The binder covered a patch of the HMA domain-containing protein from Coriobacteriia that ran from the end of a helix, through a short loop and across neighbouring strands. This surface offered a mixture of methionine side chains, exposed backbone and acidic groups. The binder was a nanobody (VHH).

Target sequence: MTVETLKVTGMHCPKCTARVEKAVGVLDGVMGVAADFEADKVELTYDGQPSTLAAVKAAIAAEDFVVEK

Starting binder: QVQLQESGGGLVQAGGSLRLSCTYSGQTSGILSFGWFRQAPGKERETVATIKVATDKIQYADAVKGRFTISRDNAKDTVYLEMNSLKPEDTAVYYCASVQPGPSSSLEENWGQGTQVTVSS

Predicted structure:
């Protein structure tokens, strides 16, 4: 398992973090996701494949949040 | 504060079957996923099978598709790995793991101690 912490801005409430967690949590290769709007972060446990990470970032962006580098 | 205990490993001839069990205990209500992993001598640990708790969605590694089955029995607090048509290349230590929320919106991983599976040719 690989752990990644993403900086994600635009989340301002628990509804925002719930949307991220649902959208990311259903993706293939993702074992866990936890979003924190106070810290502007999304913590991810996944299979370590670059394609999985790319899908995670795309899913977050599709919810209209900003994934920073 | 999740504890995992694997059992059911052993020595089996090629073509044989084993069922591994992973009993979980502790603060288990928040678990997001369970997985079976394996590590052969001199190799990196690899994913074998995973199951998401909320959806029961399962993924298998390509090498085990059609031969292995992951399942859960919530009444027994147990995750299984049924392994059929075993091959010598399946020889490894098999680990059970869980992923759940931790403090400060973190994720925690818990791992069992592993169970040896040896497939003789």
């Amino acid at each position: 398992m690989t752990v990644e912490t993403l900086k994600v801005t635009g989340m301002h409430c628990p509804k925002c973090t719930a949307r991220v967690e649902k959208a990311v949590g259903v993706l293939d290769g993702v074992m866990g996701v936890a979003a924190d709007f106070e810290a502007d972060k999304v913590e991810l446990t996944y299979d370590g494949q670059p394609s999985t990470l790319a899908a995670v970032k795309a899913a977050i962006a599709a919810e209209d949040f900003v994934v920073e580098k | 504060q999740v504890q995992l205990q694997e059992s059911g490993g052993g020595l089996v001839q090629a073509g044989g079957s084993l069922r591994l069990s992973c009993t979980y205990s502790g603060q288990t209500s928040g678990i997001l996923s369970f997985g079976w992993f394996r590590q052969a001598p001199g190799k990196e640990r690899e994913t074998v099978a995973t199951i998401k708790v909320a959806t029961d969605k399962i993924q298998y590694a390509d090498a085990v598709k059609g031969r292995f089955t992951i399942s859960r029995d919530n009444a027994k607090d147990t995750v299984y790995l049924e392994m059929n048509s075993l091959k010598p290349e399946d020889t490894a230590v098999y680990y059970c793991a869980s992923v759940q929320p931790g403090p400060s919106s973190s994720l925690e991983e818990n791992w069992g101690q592993g169970t040896q599976v040896t497939v003789s040719s």

All structures were predicted, and each effect on binding was judged from the computed interface, not measured. Residues are numbered sequentially along each chain, not by an antibody scheme, and belong to the binder unless identified as the target's. Each round was compared with the parent sequence, meaning the best design up to that point.

## Round 1: Pro101Lys

Pro101Lys replaced a CDR3 proline that had no consistent contact with the target. With this mutation, predicted binding improved, and the variant became the parent sequence. Lys101 formed a salt bridge with target Glu21 in the helix and lay against target Ala34. The gain probably came from giving an unused position a long, positive side chain able to reach an acidic partner.

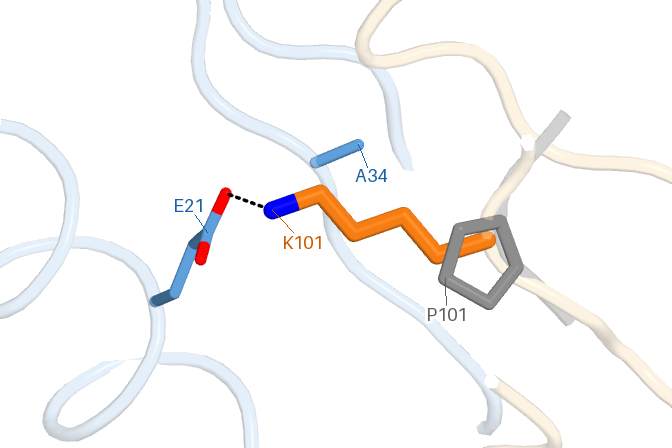
Pro101Lys, with the old side chain in gray, the new one in orange and target Glu21 and Ala34 in blue. These views use one predicted model apiece and draw its polar contacts as dashes; the text goes by what most predictions agree on, which may be fewer bonds.

## Round 2: Ser106Thr

Ser106Thr added a methyl group to a CDR3 serine that only grazed target Ala34 and Glu43. If tested, the variant would be expected to come out level with the parent sequence, which was retained. Thr106 made the same marginal contacts, so the methyl group apparently found little to engage.

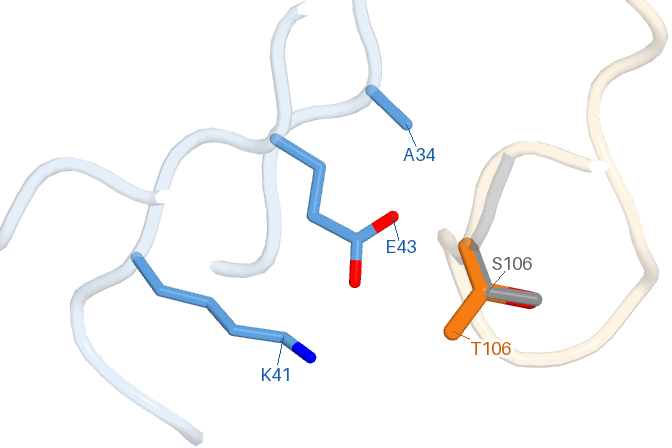
Ser106Thr beside target Ala34, Lys41 and Glu43.

## Round 3: Val99Tyr

Val99Tyr enlarged a CDR3 residue that rested against target Met1, Met31 and Thr45. As for binding, the variant ended up far worse in the prediction and was dropped. Tyr99 touched the same residues, but Phe37 lost target Met31, Glu109 lost target Met1, and the Leu107 backbone lost its hydrogen bond to target Glu43. The ring was probably too large for this space and pushed nearby surfaces apart.

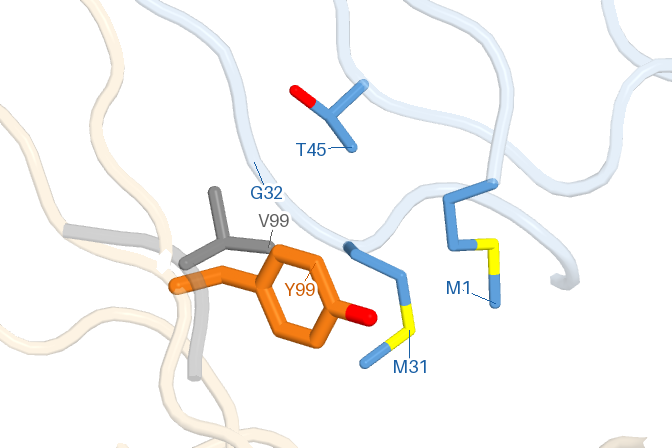
Val99Tyr with target Met1, Met31, Gly32 and Thr45.

## Round 4: Leu32Gln and Gly102Leu

Leu32Gln changed a CDR1 residue lying against target Gly32, and Gly102Leu changed a CDR3 residue with no lasting target contact. With both mutations, modelled binding improved, and they joined Lys101 in the parent sequence.

Gln32 hydrogen-bonded to the backbone of target Val33, Leu102 found no regular partner, and Lys101 added close packing to its salt bridge with target Glu21. An amide suits exposed strand backbone, which makes Gln32 a plausible contributor. However, Leu102 could have influenced the shape of CDR3, and neither mutation was tried alone.

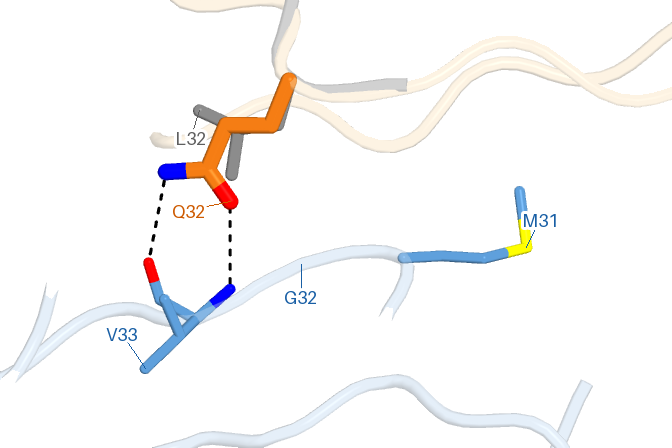
Leu32Gln beside target Met31, Gly32 and Val33.

## Round 5: Leu107Tyr

Leu107Tyr altered a CDR3 residue nestled among target Gly32, Val33, Ala34, Glu43 and Leu44, with its backbone hydrogen-bonded to target Glu43. In a test, this variant would be expected to fall far behind the parent sequence, so leucine stayed. The prediction gave no reliable placement for Tyr107, leaving no new contacts to interpret. One possibility is that the site could not accommodate a broad, rigid ring.

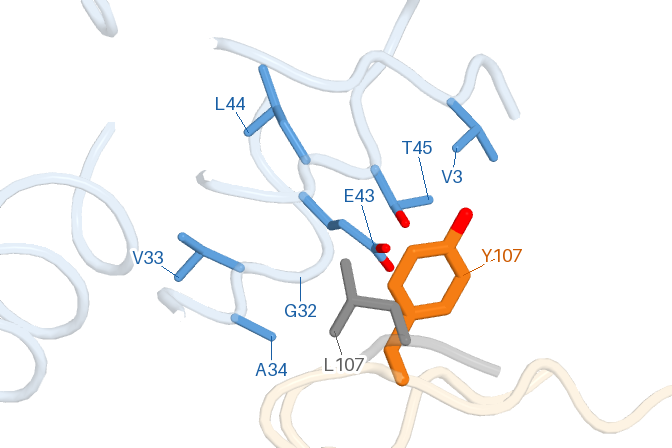
Leu107Tyr with target Val3, Gly32 to Ala34 and Glu43 to Thr45.

## Round 6: Ser33Arg

Ser33Arg replaced a small CDR1 residue that touched target Met31 and hydrogen-bonded to its backbone. As for this mutation, the binder ended up with much weaker predicted binding, and serine was kept.

Arg33 still touched target Met31 but bonded instead to the backbone of target Gly25 and Val30. Lys52 in CDR2 lost its bonds to the backbone of target Leu27 and Val30, although Lys57 gained one to that of target Val26. The long, positive arginine probably intruded on the site that Lys52 already occupied.

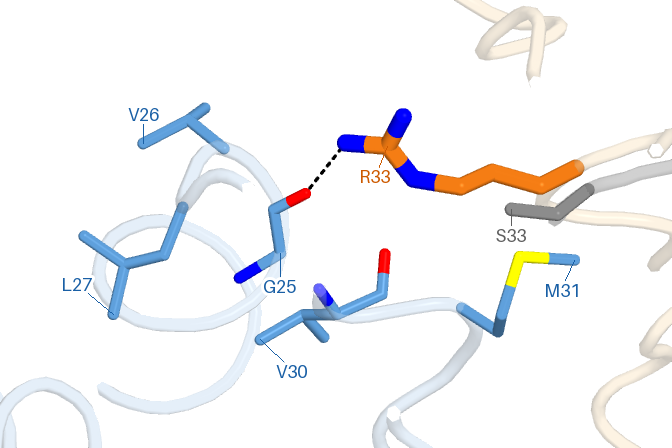
Ser33Arg with target Gly25, Val26, Leu27, Val30 and Met31.

## Round 7: Lys101Glu and Ser106Pro

Lys101Glu reversed the charge of the residue that paired with target Glu21 and touched target Ala34, while Ser106Pro replaced the serine skimming target Ala34 and Glu43. With these mutations, computed binding weakened, and neither was carried forward.

Glu101 still reached target Ala34 but placed a negative charge near target Glu21. Pro106 pressed against target Glu43, while Leu107 lost its backbone bond to that residue and Ser105 lost target Asp36. Gln32 gained contact with target Gly32. Charge repulsion would agree with round 1, although a proline-induced change in the loop may also have contributed.

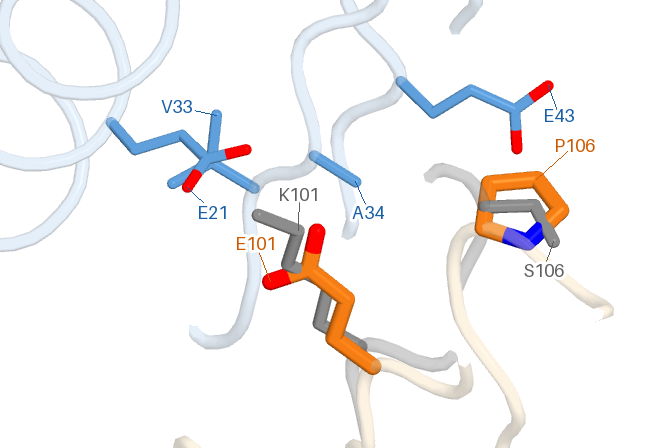
Lys101Glu and Ser106Pro with target Glu21, Val33, Ala34 and Glu43.

## Round 8: Ser106Asn and Leu107Met

Ser106Asn and Leu107Met changed both the lightly engaged serine and the leucine seated on the target strands. If tested, the pair would be expected to trail the parent sequence, and it was set aside. Asn106 hydrogen-bonded to target Lys41, and Gln32 touched target Gly32. Met107 kept most of the leucine's contacts, including the backbone bond, but lost target Leu44. Unbranched methionine may have filled the site less well, though its effect could not be separated from that of Asn106.

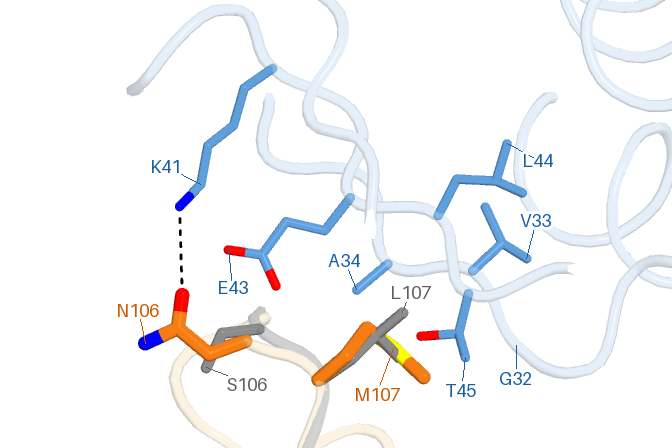
Ser106Asn and Leu107Met with target Gly32 to Ala34, Lys41 and Glu43 to Thr45.

## Round 9: Ser105Thr

Ser105Thr modified a CDR3 residue that leaned on target Asp36. As for predicted binding, the variant ended up about equal to the parent sequence and was not adopted. Thr105 kept the contact and added a hydrogen bond to target Asp36. Such a bond may yield little when it merely replaces bonds to water.

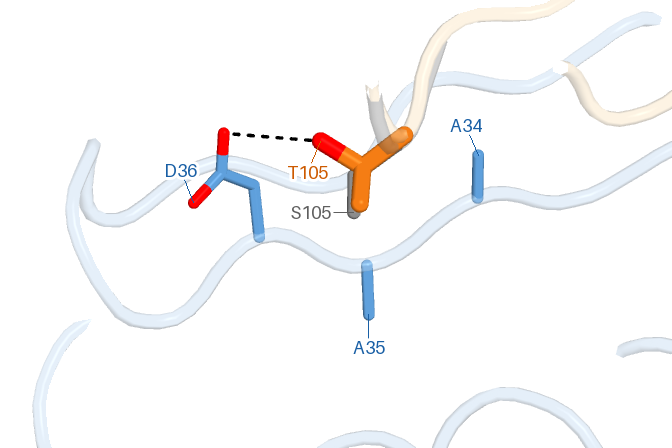
Ser105Thr beside target Ala34, Ala35 and Asp36.

## Round 10: Ser104Asn

Ser104Asn lengthened a CDR3 side chain that only brushed target Asp36. With this mutation, modelled binding held steady, and the parent sequence was unchanged. Asn104 had the same faint contact, suggesting that the position lay too far out for this exchange to matter.

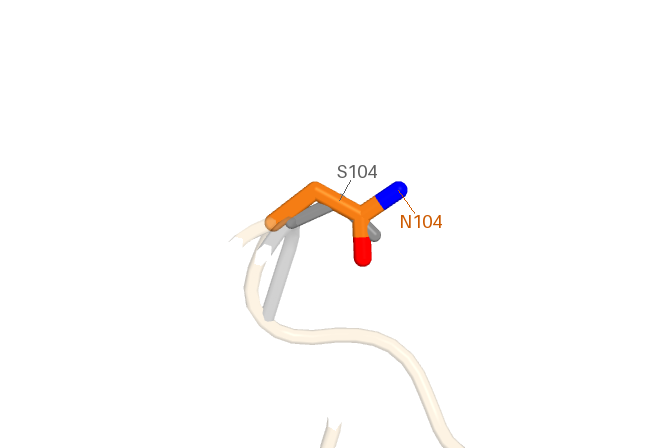
Ser104Asn, with no target residue near enough to be drawn.

## Round 11: Ser33Ala and Lys52Gln

Ser33Ala removed the hydroxyl from the serine bonded to target Met31. Lys52Gln neutralized a residue that touched target Val26 and hydrogen-bonded to the backbone of target Gly25, Leu27 and Val30. If tested, the variant would be expected to match the parent sequence, which stayed in place.

Ala33 still touched target Met31 without the hydrogen bond, and Gln52 kept the backbone bonds but lost target Val26. Thr55 and Lys57 engaged that valine instead, Gln32 touched target Gly32, and Gln59 lost target Asp28. Small size at position 33 and hydrogen-bond donation at position 52 may therefore have mattered more than the hydroxyl or the charge, although gains could also have offset losses.

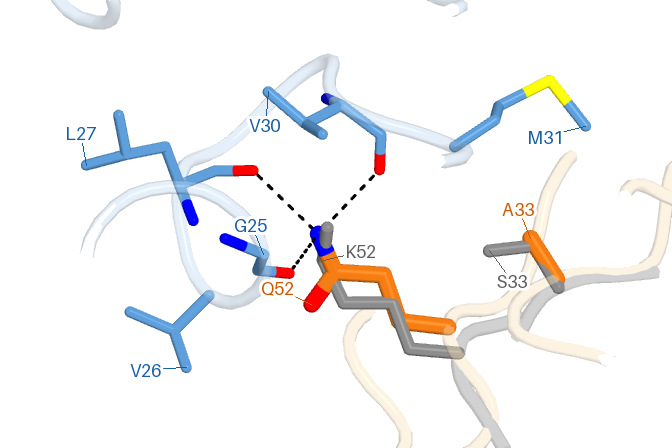
Ser33Ala and Lys52Gln with target Gly25 to Leu27, Val30 and Met31.

## Round 12: Leu107Phe

Leu107Phe put a phenyl ring where leucine met target Gly32 to Ala34, Glu43 and Leu44. As for this substitution, the binder was predicted to bind far worse, and leucine was retained. Phe107 reached the same residues but lost the backbone bond to target Glu43. New interactions of Gln32 with target Gly32 and of Gln59 with target Asp28 did not compensate. Together with the tyrosine result, this pointed to aromatic bulk as the likely problem, since omitting the hydroxyl brought no rescue.

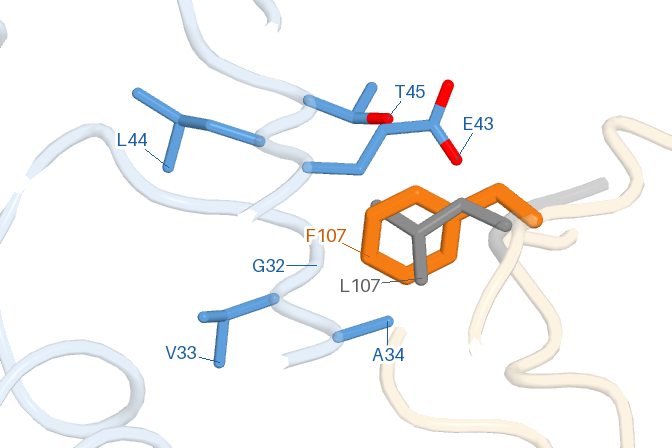
Leu107Phe with target Gly32 to Ala34 and Glu43 to Thr45.

## Round 13: Ser33Asn and Lys57Pro

Ser33Asn enlarged the residue beside target Met31, and Lys57Pro replaced a CDR2 lysine salt-bridged to target Asp28. With this pair, predicted binding weakened sharply, and both were discarded.

Asn33 stayed against target Met31 and bonded to the backbone there and at target Val30, whereas Pro57 had no persistent target contact. Phe37 lost target Met31, and Leu107 lost its backbone bond to target Glu43. Crowding at position 33, the missing salt bridge and a proline-constrained backbone were all plausible causes.

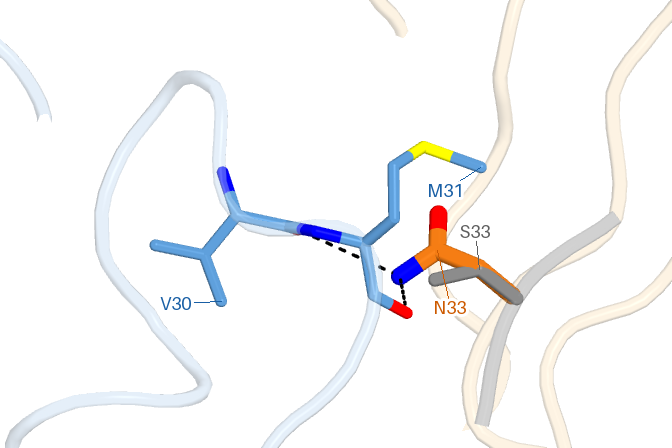
Ser33Asn beside target Val30 and Met31.

## Round 14: Ser105Pro

Ser105Pro introduced a rigid ring where serine met target Asp36. In a test, it would be expected to finish level with the parent sequence, so serine remained. Pro105 preserved the contact. Serine, threonine and proline thus fared alike, implying that side-chain hydrogen bonding mattered little here.

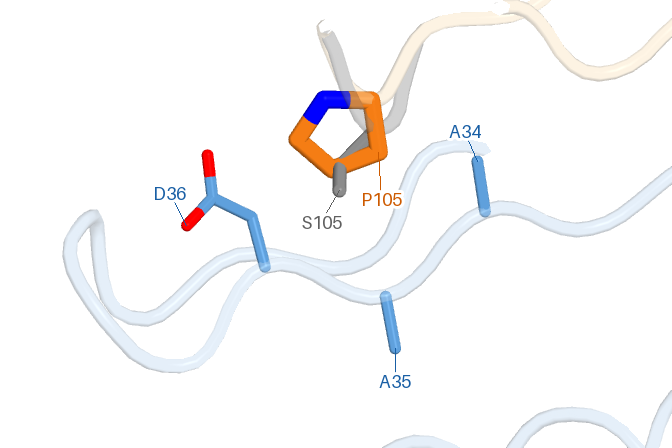
Ser105Pro beside target Ala34, Ala35 and Asp36.

## Round 15: Ser106Thr

Ser106Thr was tried again, now alongside Gln32 and Leu102, at the serine that glanced off target Ala34 and Glu43. As for computed binding, the variant ended up about the same and was not kept. Thr106 now sat more firmly against target Glu43, but this peripheral contact apparently added little.

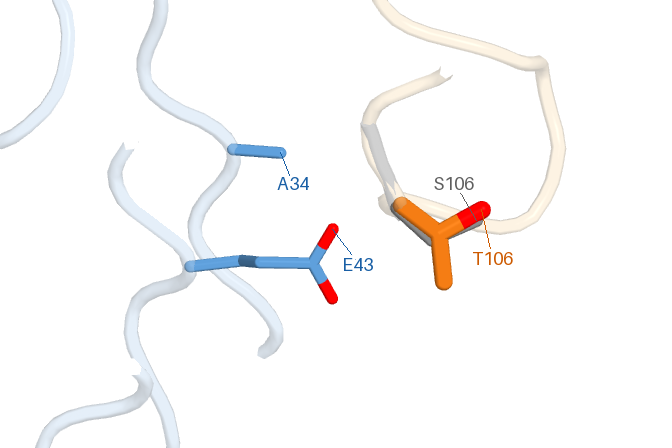
Ser106Thr with target Ala34 and Glu43.

## Round 16: Gly35Asp

Gly35Asp added an acidic side chain at a CDR1 position in slight contact with target Met31. With this mutation, modelled binding weakened, and glycine was retained. Asp35 lay against target Met31, but Thr50 lost its contact with that methionine, and Gln59 lost its bond to the backbone of target Gly29. A carboxylate was probably costly to bury beside a nonpolar side chain, and its volume may have displaced its neighbours.

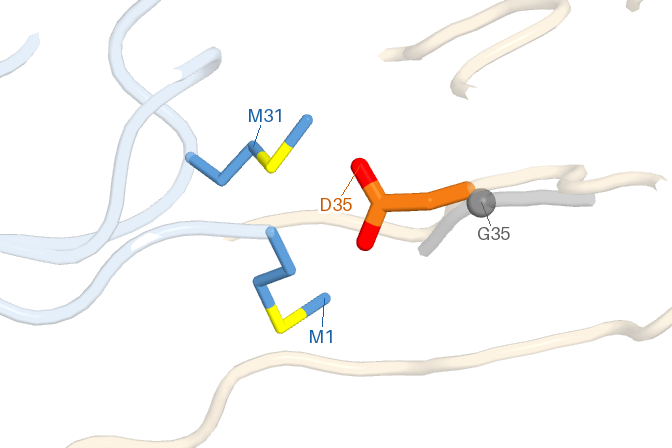
Gly35Asp with target Met1 and Met31.

## Round 17: Ser33Lys and Phe34Leu

Ser33Lys replaced the serine bonded to target Met31, and Phe34Leu changed its CDR1 neighbour, which scarcely reached that methionine. If tested, the variant would be expected to land far behind the parent sequence, and it was dropped.

Lys33 touched target Met31 and bonded to the backbone of target Val30, while Leu34 made no sustained target contact. Lys52 lost its bonds to target Leu27 and Val30, and Phe37 lost target Met31, although Gln59 gained a bond to target Asp28. The resemblance to Ser33Arg suggested that a long side chain again competed with Lys52, but a contribution from Leu34 could not be excluded.

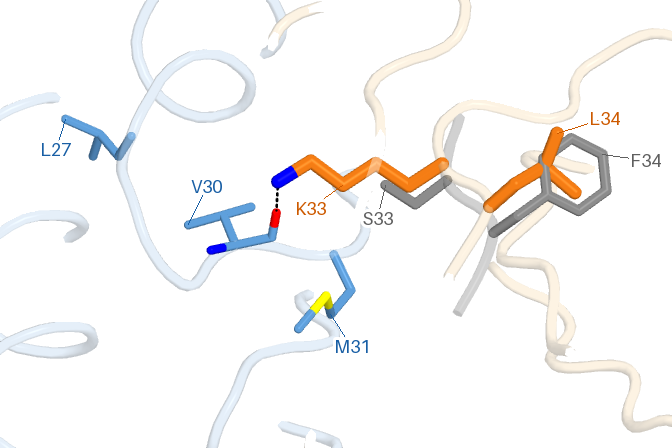
Ser33Lys and Phe34Leu with target Leu27, Val30 and Met31.

## Final design and target preferences

The best design came from round 4 and carried Leu32Gln, Pro101Lys and Gly102Leu. Its predicted binding was far better than that of the starting binder, and its interface was modelled with confidence.

Final binder: QVQLQESGGGLVQAGGSLRLSCTYSGQTSGIQSFGWFRQAPGKERETVATIKVATDKIQYADAVKGRFTISRDNAKDTVYLEMNSLKPEDTAVYYCASVQKLPSSSLEENWGQGTQVTVSS

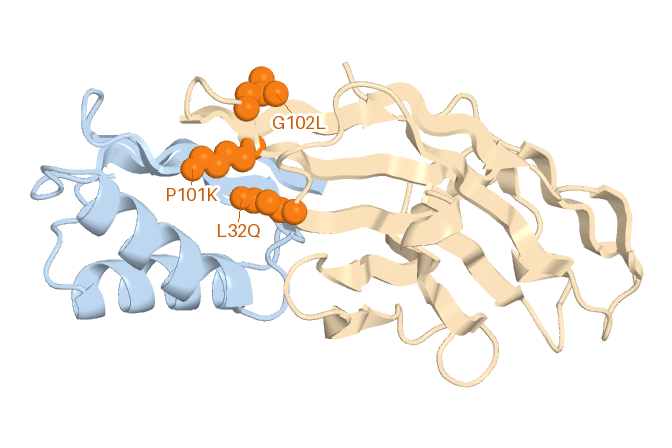
The final complex, with the target in pale blue, the binder in pale orange and the side chains that differ from the start as orange spheres.

The predictions favored a closely fitted nonpolar centre. Phe37, Thr50, Val99, Glu109 and Trp111 together covered target Met1 and Met31, while Leu107 sat on the adjoining strands and bonded to target Glu43 through its backbone. Branched aliphatic side chains fared best at positions 99 and 107, as did small residues beside target Met31: serine or possibly alanine at 33, and glycine at 35.

Around that centre, the favored design offered hydrogen bonds to exposed target backbone from Gln32, Ser33, Lys52 and Gln59, with glutamine a possible alternative at 52. It also matched acidic groups with positive charge, pairing Lys101 with target Glu21 and Lys57 with target Asp28. Positions 104 to 106 tolerated the single mutations tried but gained nothing from them.

The predictions disfavored aromatic rings at 99 or 107, aspartate at 35 and arginine at 33. On the weaker evidence of paired mutations, they also argued against other enlargements at 33, negative charge at 101 and proline at 57. Overall, they favored adding polar contacts where the existing packing and backbone hydrogen bonds could stay largely intact.